# Substitutions in a minibinder against an HxlR family transcriptional regulator

The starting design is a 64-residue minibinder that lays two helices against an HxlR family transcriptional regulator.

Target sequence: METAENKLLPTTSECNHALKNVLDAMYVLNGRWKLALILCLVQSSKRFNEIQKEMTGISPKVLSNELKDLELNFFVERKVFPTTPVTILYQATAYTHTLKNVLSELSAWGEQHRNKIKETM

Starting design: SANSEFNREMREFVRSLGRFFGQLYRRRRANGDDDDDDDDENAFRSFRRIERRALRALDELDAQ

The two are predicted to dock like this:
């Protein structure tokens, strides 16, 4: 009965901290448009209207807010070039590479979990 | 070569995004809010179109 009690169990504070970390990760991964925007921009840098054309049905207000969120989270950067007129391009950052292992592990676990659920029939 | 490794890494990243986004979409459909269905469908269609184009471009580069 007790062998689990001999192991270090997380405190309530450690559980709350881990939950905050998970919720932060989910902020990017669970967005309606964010992963599509990242995919769009890893291919090439684009102007705002070029991105909007790729995102069927997105309003300019939603697109602007999503791009700001991605900038604040270091996945996208906005580049300003001194052309005439000024050129503003959005592009994915190298930080996006940190998502690869997370996505792979979540997908693999999700498949394992789905198989577990199927076993209960 | 460096180009071949870059193409392999990009393909793996694109496929990882695609598998994960597909799981999100299916879950959103299952939890279904009528007001959000069109936006979810549009985001899914947009994602798949871009994914297909990216993988096709990488396949063409590998064929050179």

The binder's first helix sets F13, L17 and F20 on a hydrophobic surface that includes target L35, L39 and L103, while its E9 and E12 pair with target K100. The second helix adds F47 and I50 around target L39, and binder D36, D39 and D40 gather at target R32.

All structures and outcomes here are computed predictions, and none is measured at the bench. Each candidate is compared with its parent, the best design so far.

## F20L

What happens when leucine replaces binder F20?

F20L is predicted to impair binding. The phenylalanine reaches from the first helix to target L29, L35, L103 and L106, whereas leucine keeps only L29. Binder S16 also loses its hydrogen bond to target S104, and new packing elsewhere apparently fails to compensate.

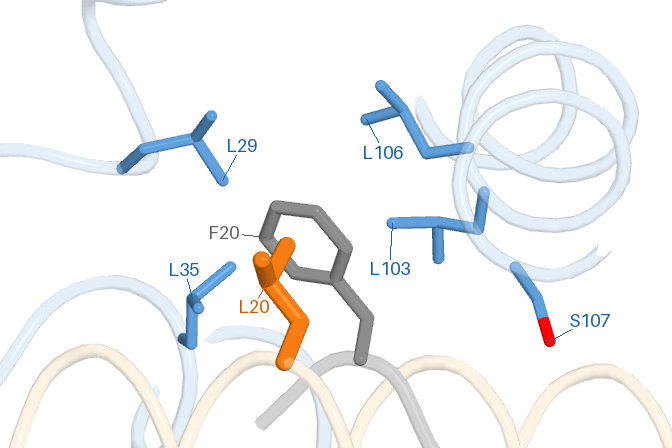
F20L near target L29, L35, L103 and L106, with the old side chain gray, the new one orange and target residues blue. Each close-up shows one of several predicted models, with close polar atoms joined by dashes; a bond that most other predictions lack is treated as absent in the text.

## F20M and R26Y

How do F20M and R26Y fare together in the first helix?

The pair is predicted to be damaging. It replaces the well-packed ring and an arginine close to the like charge of target R114. The candidate cannot be placed reliably, and neither substitution can be singled out.

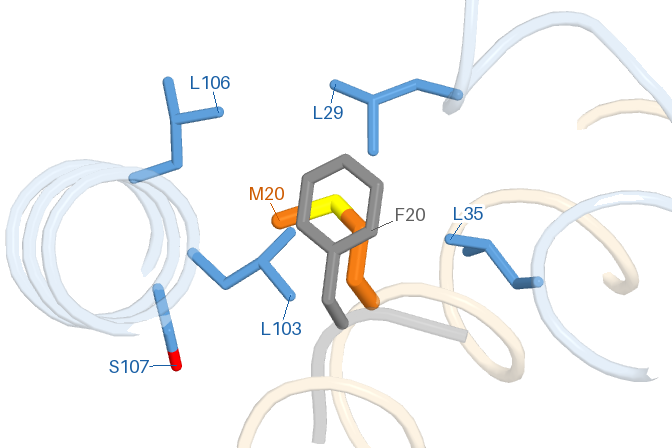
F20M beside target L29, L35, L103 and L106.

## E9W

Can tryptophan stand in for binder E9?

E9W is predicted to impair binding severely. The glutamate forms a salt bridge with target K100. Tryptophan's position is uncertain, but its bulk may be hard to accommodate here.

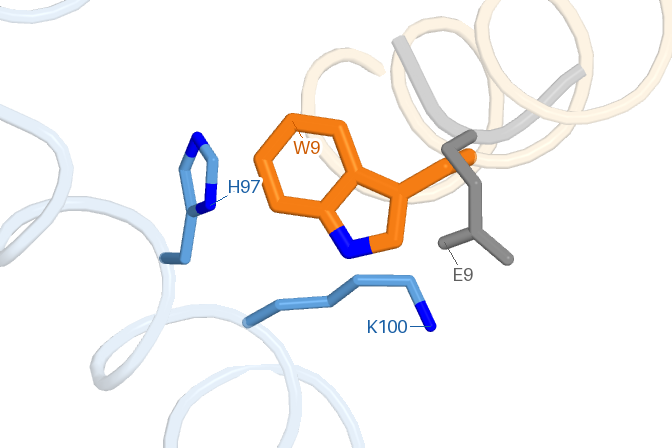
E9W with target H97 and K100.

## E12W

What does tryptophan do one turn along, at binder E12?

The prediction for E12W is highly damaging. E12 both rests against target K100 and pairs with its charge. No dependable arrangement emerges, though a large neutral ring could not keep that salt bridge.

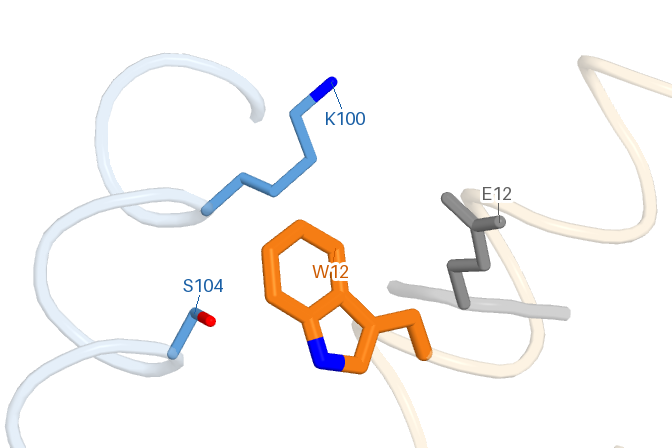
E12W with target K100 and S104.

## L24Q

What if binder L24, in the first helix, becomes glutamine?

L24Q is predicted to improve binding and is carried forward. Leucine packs against target N30, which glutamine only grazes. A polar side chain may suit this edge of the hydrophobic surface, but the contacts do not explain the gain.

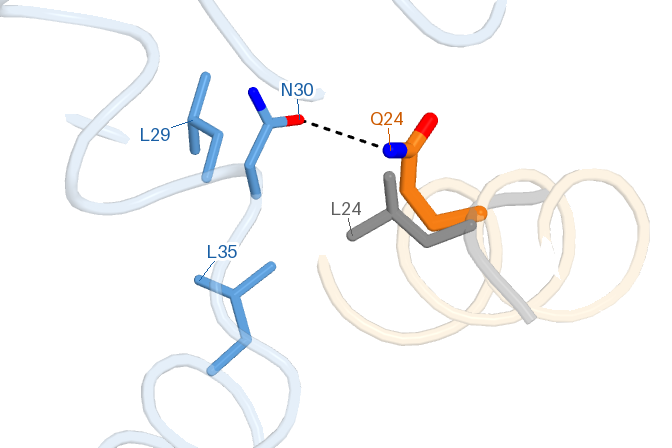
L24Q near target L29, N30 and L35.

## F20V

How does valine do in place of binder F20?

F20V is predicted to be advantageous and joins the parent. Valine gives up the ring's contacts with target L29 and L106, but keeps L35 and L103 and packs against S107. Binder F13 also gains target L99 and L103. Holding L35 and L103 may be what separates valine from leucine, although their parents differ.

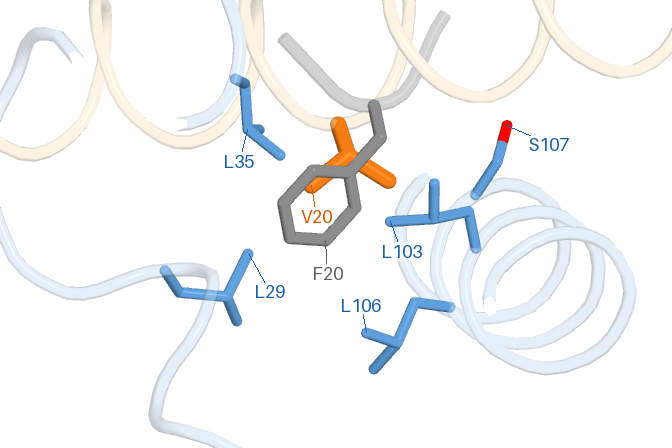
F20V among target L35, L103, L106 and S107.

## A54M

Does lengthening binder A54 to methionine matter?

A54M is predicted to be tolerated, with little change, so the parent stays. From the second helix, alanine meets only target Q43, while methionine also reaches L39 and V42. Binder D39 loses its salt bridge to target R32, which may offset the added packing.

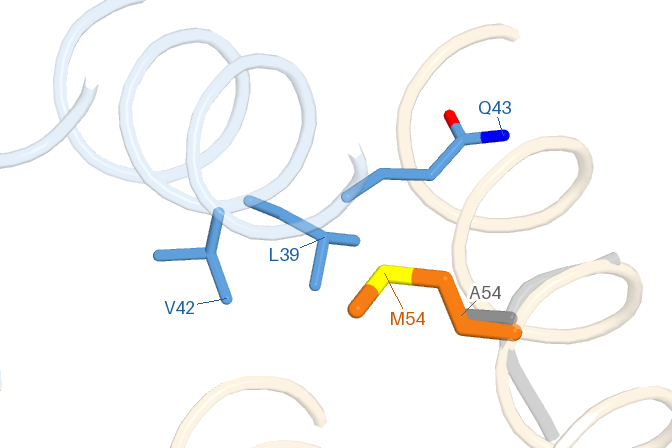
A54M beside target L39, V42 and Q43.

## D40E, A43Q and E51H

What comes of combining D40E, A43Q and E51H in the second helix?

Binding is predicted to be greatly impaired. In the parent, D40 pairs with target R32, A43 nestles against target R32 and W33, and E51 skims target L39. Glutamine might crowd the alanine's space, but without a trustworthy structure the cause remains open.

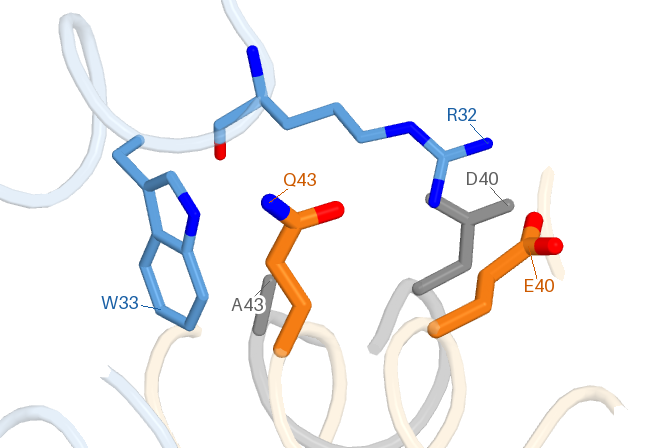
A43Q and D40E near target R32 and W33.

## D40E, S46E and F47Y

And if D40E comes with S46E and F47Y?

This set is predicted to be very damaging. Besides altering a partner of target R32, it replaces the serine that hydrogen-bonds to the backbone of target E54 and T56, and the ring lying on target L35, A36 and L39. The new contacts are unclear, and any of the three could contribute.

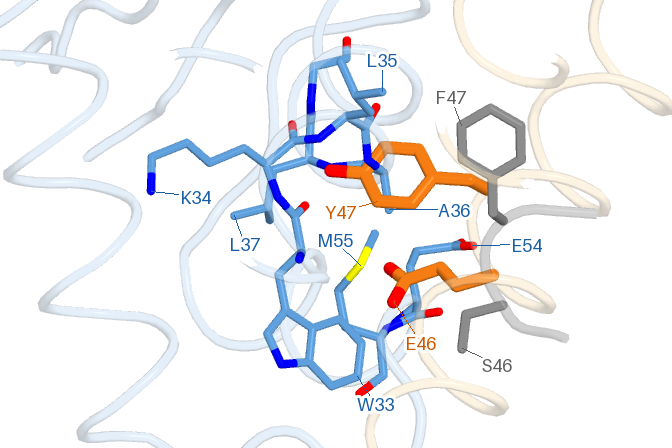
S46E and F47Y, laid onto the parent's pose, near target L35, A36, E54 and M55.

## R28E

What does reversing the charge of binder R28 do?

R28E is predicted to impair binding sharply. This first-helix arginine lies against target R32 despite their like charges, so its packing may matter more than the repulsion. Where glutamate would sit is unresolved.

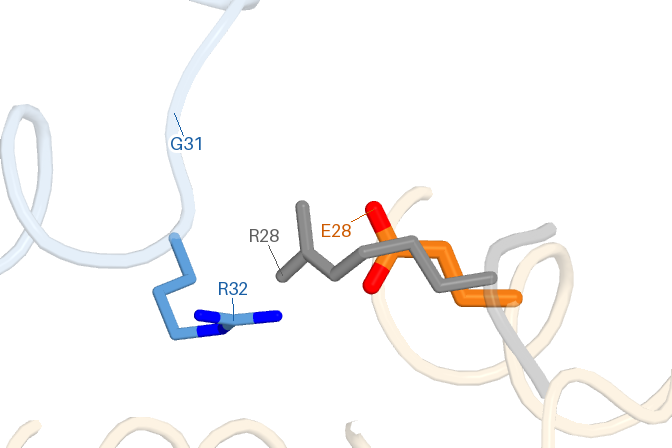
R28E beside target G31 and R32.

## F47Y

How does the binder respond to F47Y alone?

Even alone, it is predicted to be severely damaging, which could account for the result with D40E and S46E. Phenylalanine covers target L35, A36 and L39. The tyrosine has no reliable placement, but this nonpolar patch probably offers its hydroxyl neither room nor a partner.

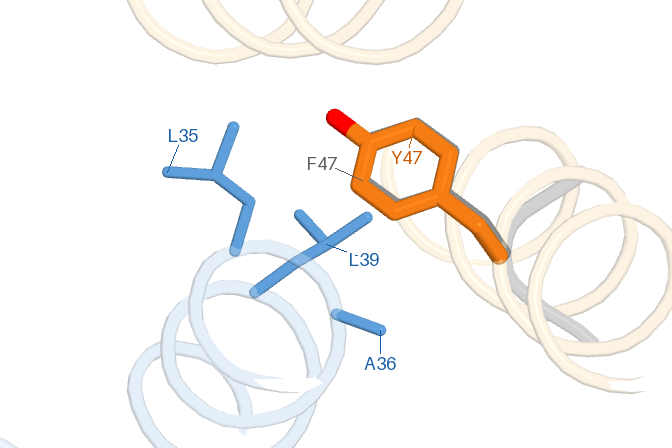
F47Y with target L35, A36 and L39.

## S16A and A54M

What happens when S16A accompanies A54M?

Together they are predicted to improve binding, and both are kept. In the first helix, alanine touches target L103 and S104, where serine meets only L103. Methionine again spans target L39, V42 and Q43. Since A54M alone changes little, S16A seems to make the difference, by itself or jointly, perhaps because alanine favors a helix and suits nonpolar neighbors.

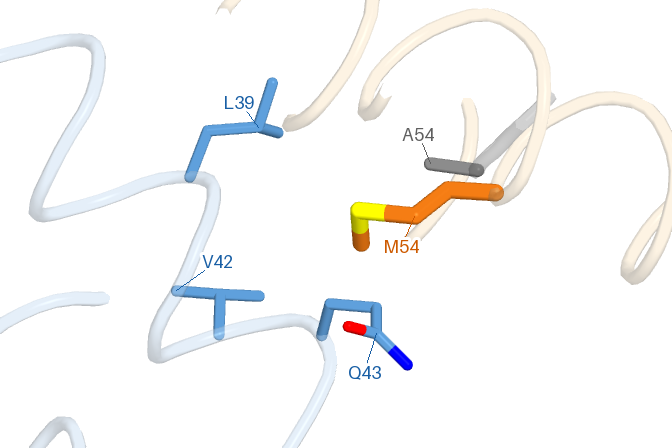
A54M against target L39, V42 and Q43.

## E9H, F44Y and R53Q

Where do E9H, F44Y and R53Q take the design?

The trio is predicted to be advantageous, and this candidate becomes the parent. Histidine exchanges the salt bridge to target K100 for hydrogen bonds and packing with both H97 and K100. In the second helix, position 53 trades a salt bridge with target E54 for a hydrogen bond to target Q43, while position 44 makes no lasting contact before or after. The credit cannot be divided among them.

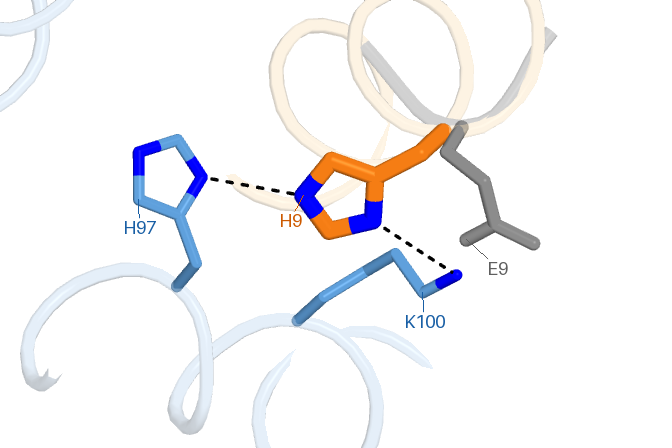
E9H with target H97 and K100.

## F21I, D39Q and N42Q

What is the joint effect of F21I, D39Q and N42Q?

They are predicted to impair binding heavily. The parent's F21 leans on target L35, its D39 pairs with target R32, and its N42 touches target T56. Lost packing or lost charge could be responsible, but the candidate's structure is too uncertain to tell.

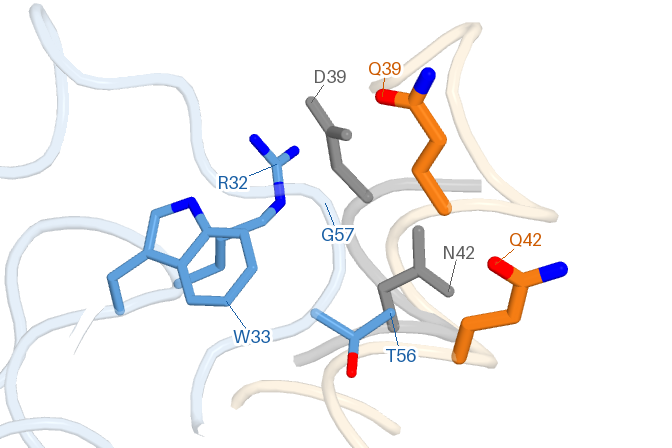
D39Q and N42Q, overlaid on the parent's pose, near target R32, W33 and T56.

## E51I

Does isoleucine suit binder position 51?

E51I is predicted to be strongly damaging. The glutamate only brushes target L39, and no firm placement emerges for isoleucine, so the contacts leave this result unexplained.

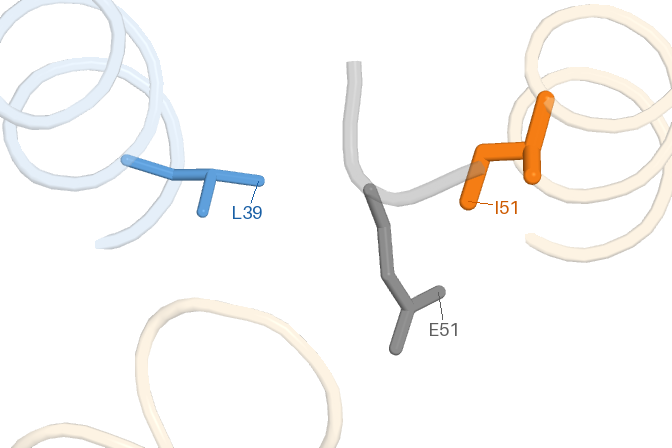
E51I, laid onto the parent's pose, beside target L39.

## R28K

Can lysine take over from binder R28?

R28K is predicted to impair binding greatly. Lysine keeps the charge, but its contacts cannot be assigned. With glutamate also faring badly, the likely need is for arginine's flat guanidinium group, which can stack against target R32.

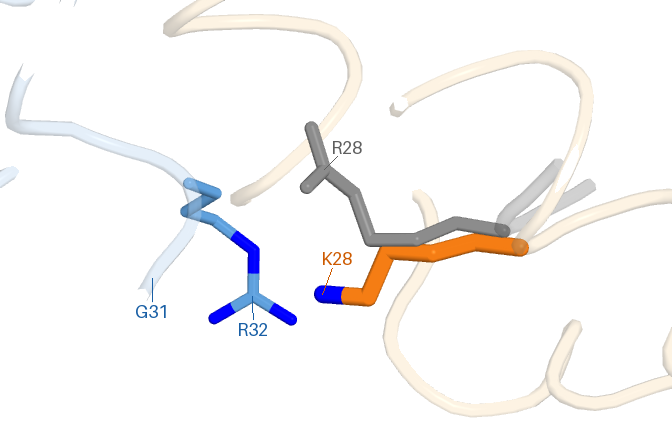
R28K, overlaid on the parent's pose, near target G31 and R32.

## F13E, F47L and E51L

How does a candidate with F13E, F47L and E51L compare?

It is predicted to bind far more weakly. Binder F13 packs among target T96, H97, L99 and K100, while F47 covers the patch around target L39 that E51 just reaches. Burying a charge and removing two rings are plausible costs, though no dependable structure separates them.

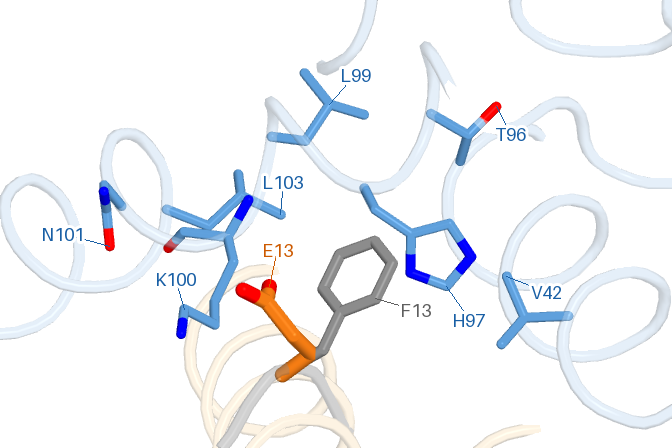
F13E, laid onto the parent's pose, among target T96, H97, L99 and K100.

## F47W

What about a larger ring at binder F47?

F47W is predicted to be highly damaging. Tryptophan's placement is unknown, but taken with tyrosine, the result suggests that target L35, A36 and L39 fit phenylalanine closely.

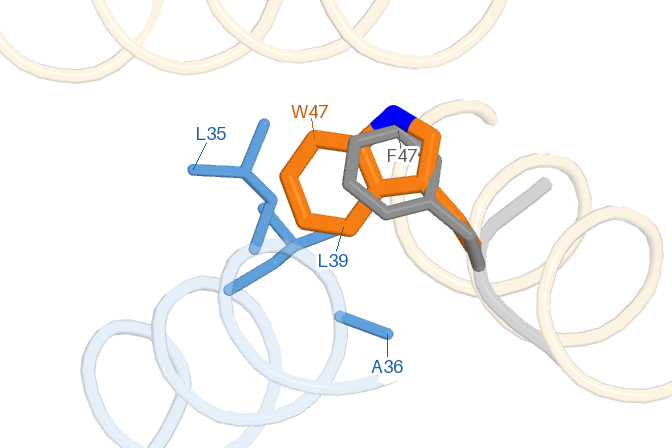
F47W, overlaid on the parent's pose, with target L35, A36 and L39.

## H9Y

What changes when binder H9 becomes tyrosine?

H9Y is predicted to impair binding, so histidine stays. Tyrosine still packs against target H97 and K100 and hydrogen-bonds to H97, now including its backbone. It lacks histidine's hydrogen bond to K100, which may be the more valuable link.

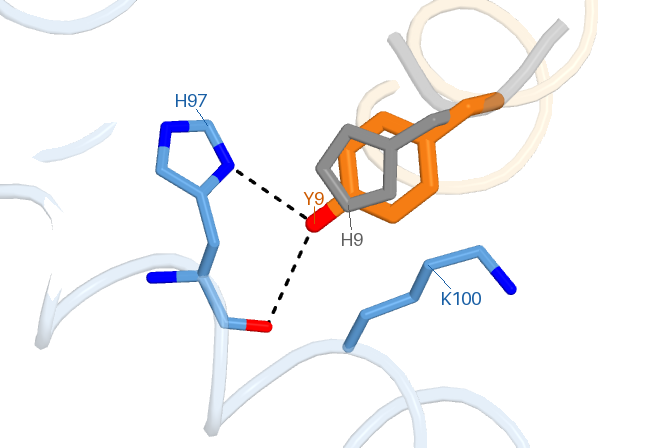
H9Y beside target H97 and K100.

## The resulting design

Which design comes out best overall?

It carries E9H, S16A, F20V, L24Q, F44Y, R53Q and A54M. Its interface is modelled with confidence, and it is predicted to bind far better than the start.

Final design: SANSEFNRHMREFVRALGRVFGQQYRRRRANGDDDDDDDDENAYRSFRRIERQMLRALDELDAQ

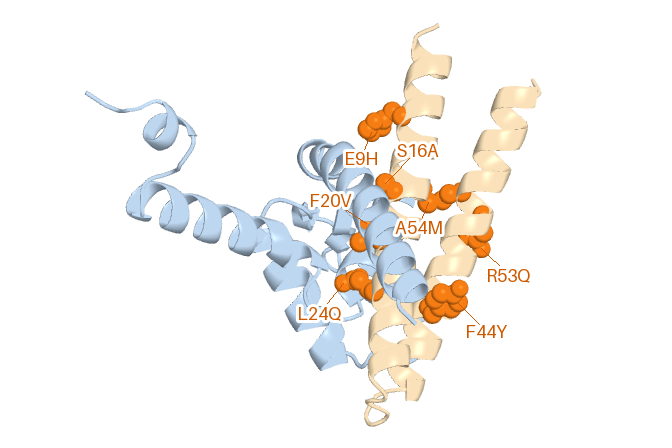
The whole final complex, with the target pale blue, the binder pale orange and side chains that differ from the start as orange spheres.

## What the target wants from a binder

Which features do the predictions favor?

They favor a closely fitted hydrophobic center. Binder F13, L17, V20, F21, F47, I50 and M54 cover the surface around target L35, L39, V42, L99 and L103. Phenylalanine is preferred at binder position 47 and compact valine at 20, with alanine at 16 alongside methionine at 54.

Around that center, they favor specific polar partners: binder H9 and E12 for target K100, glutamine at binder position 24, and binder R28 with D36, D39 and D40 for target R32. The binder's small A43 and S46 also lie against the target, though neither is tested alone.

The predictions argue against tryptophan at binder positions 9, 12 and 47, tyrosine at 9 and 47, leucine at 20, glutamate or lysine at 28, and isoleucine at 51.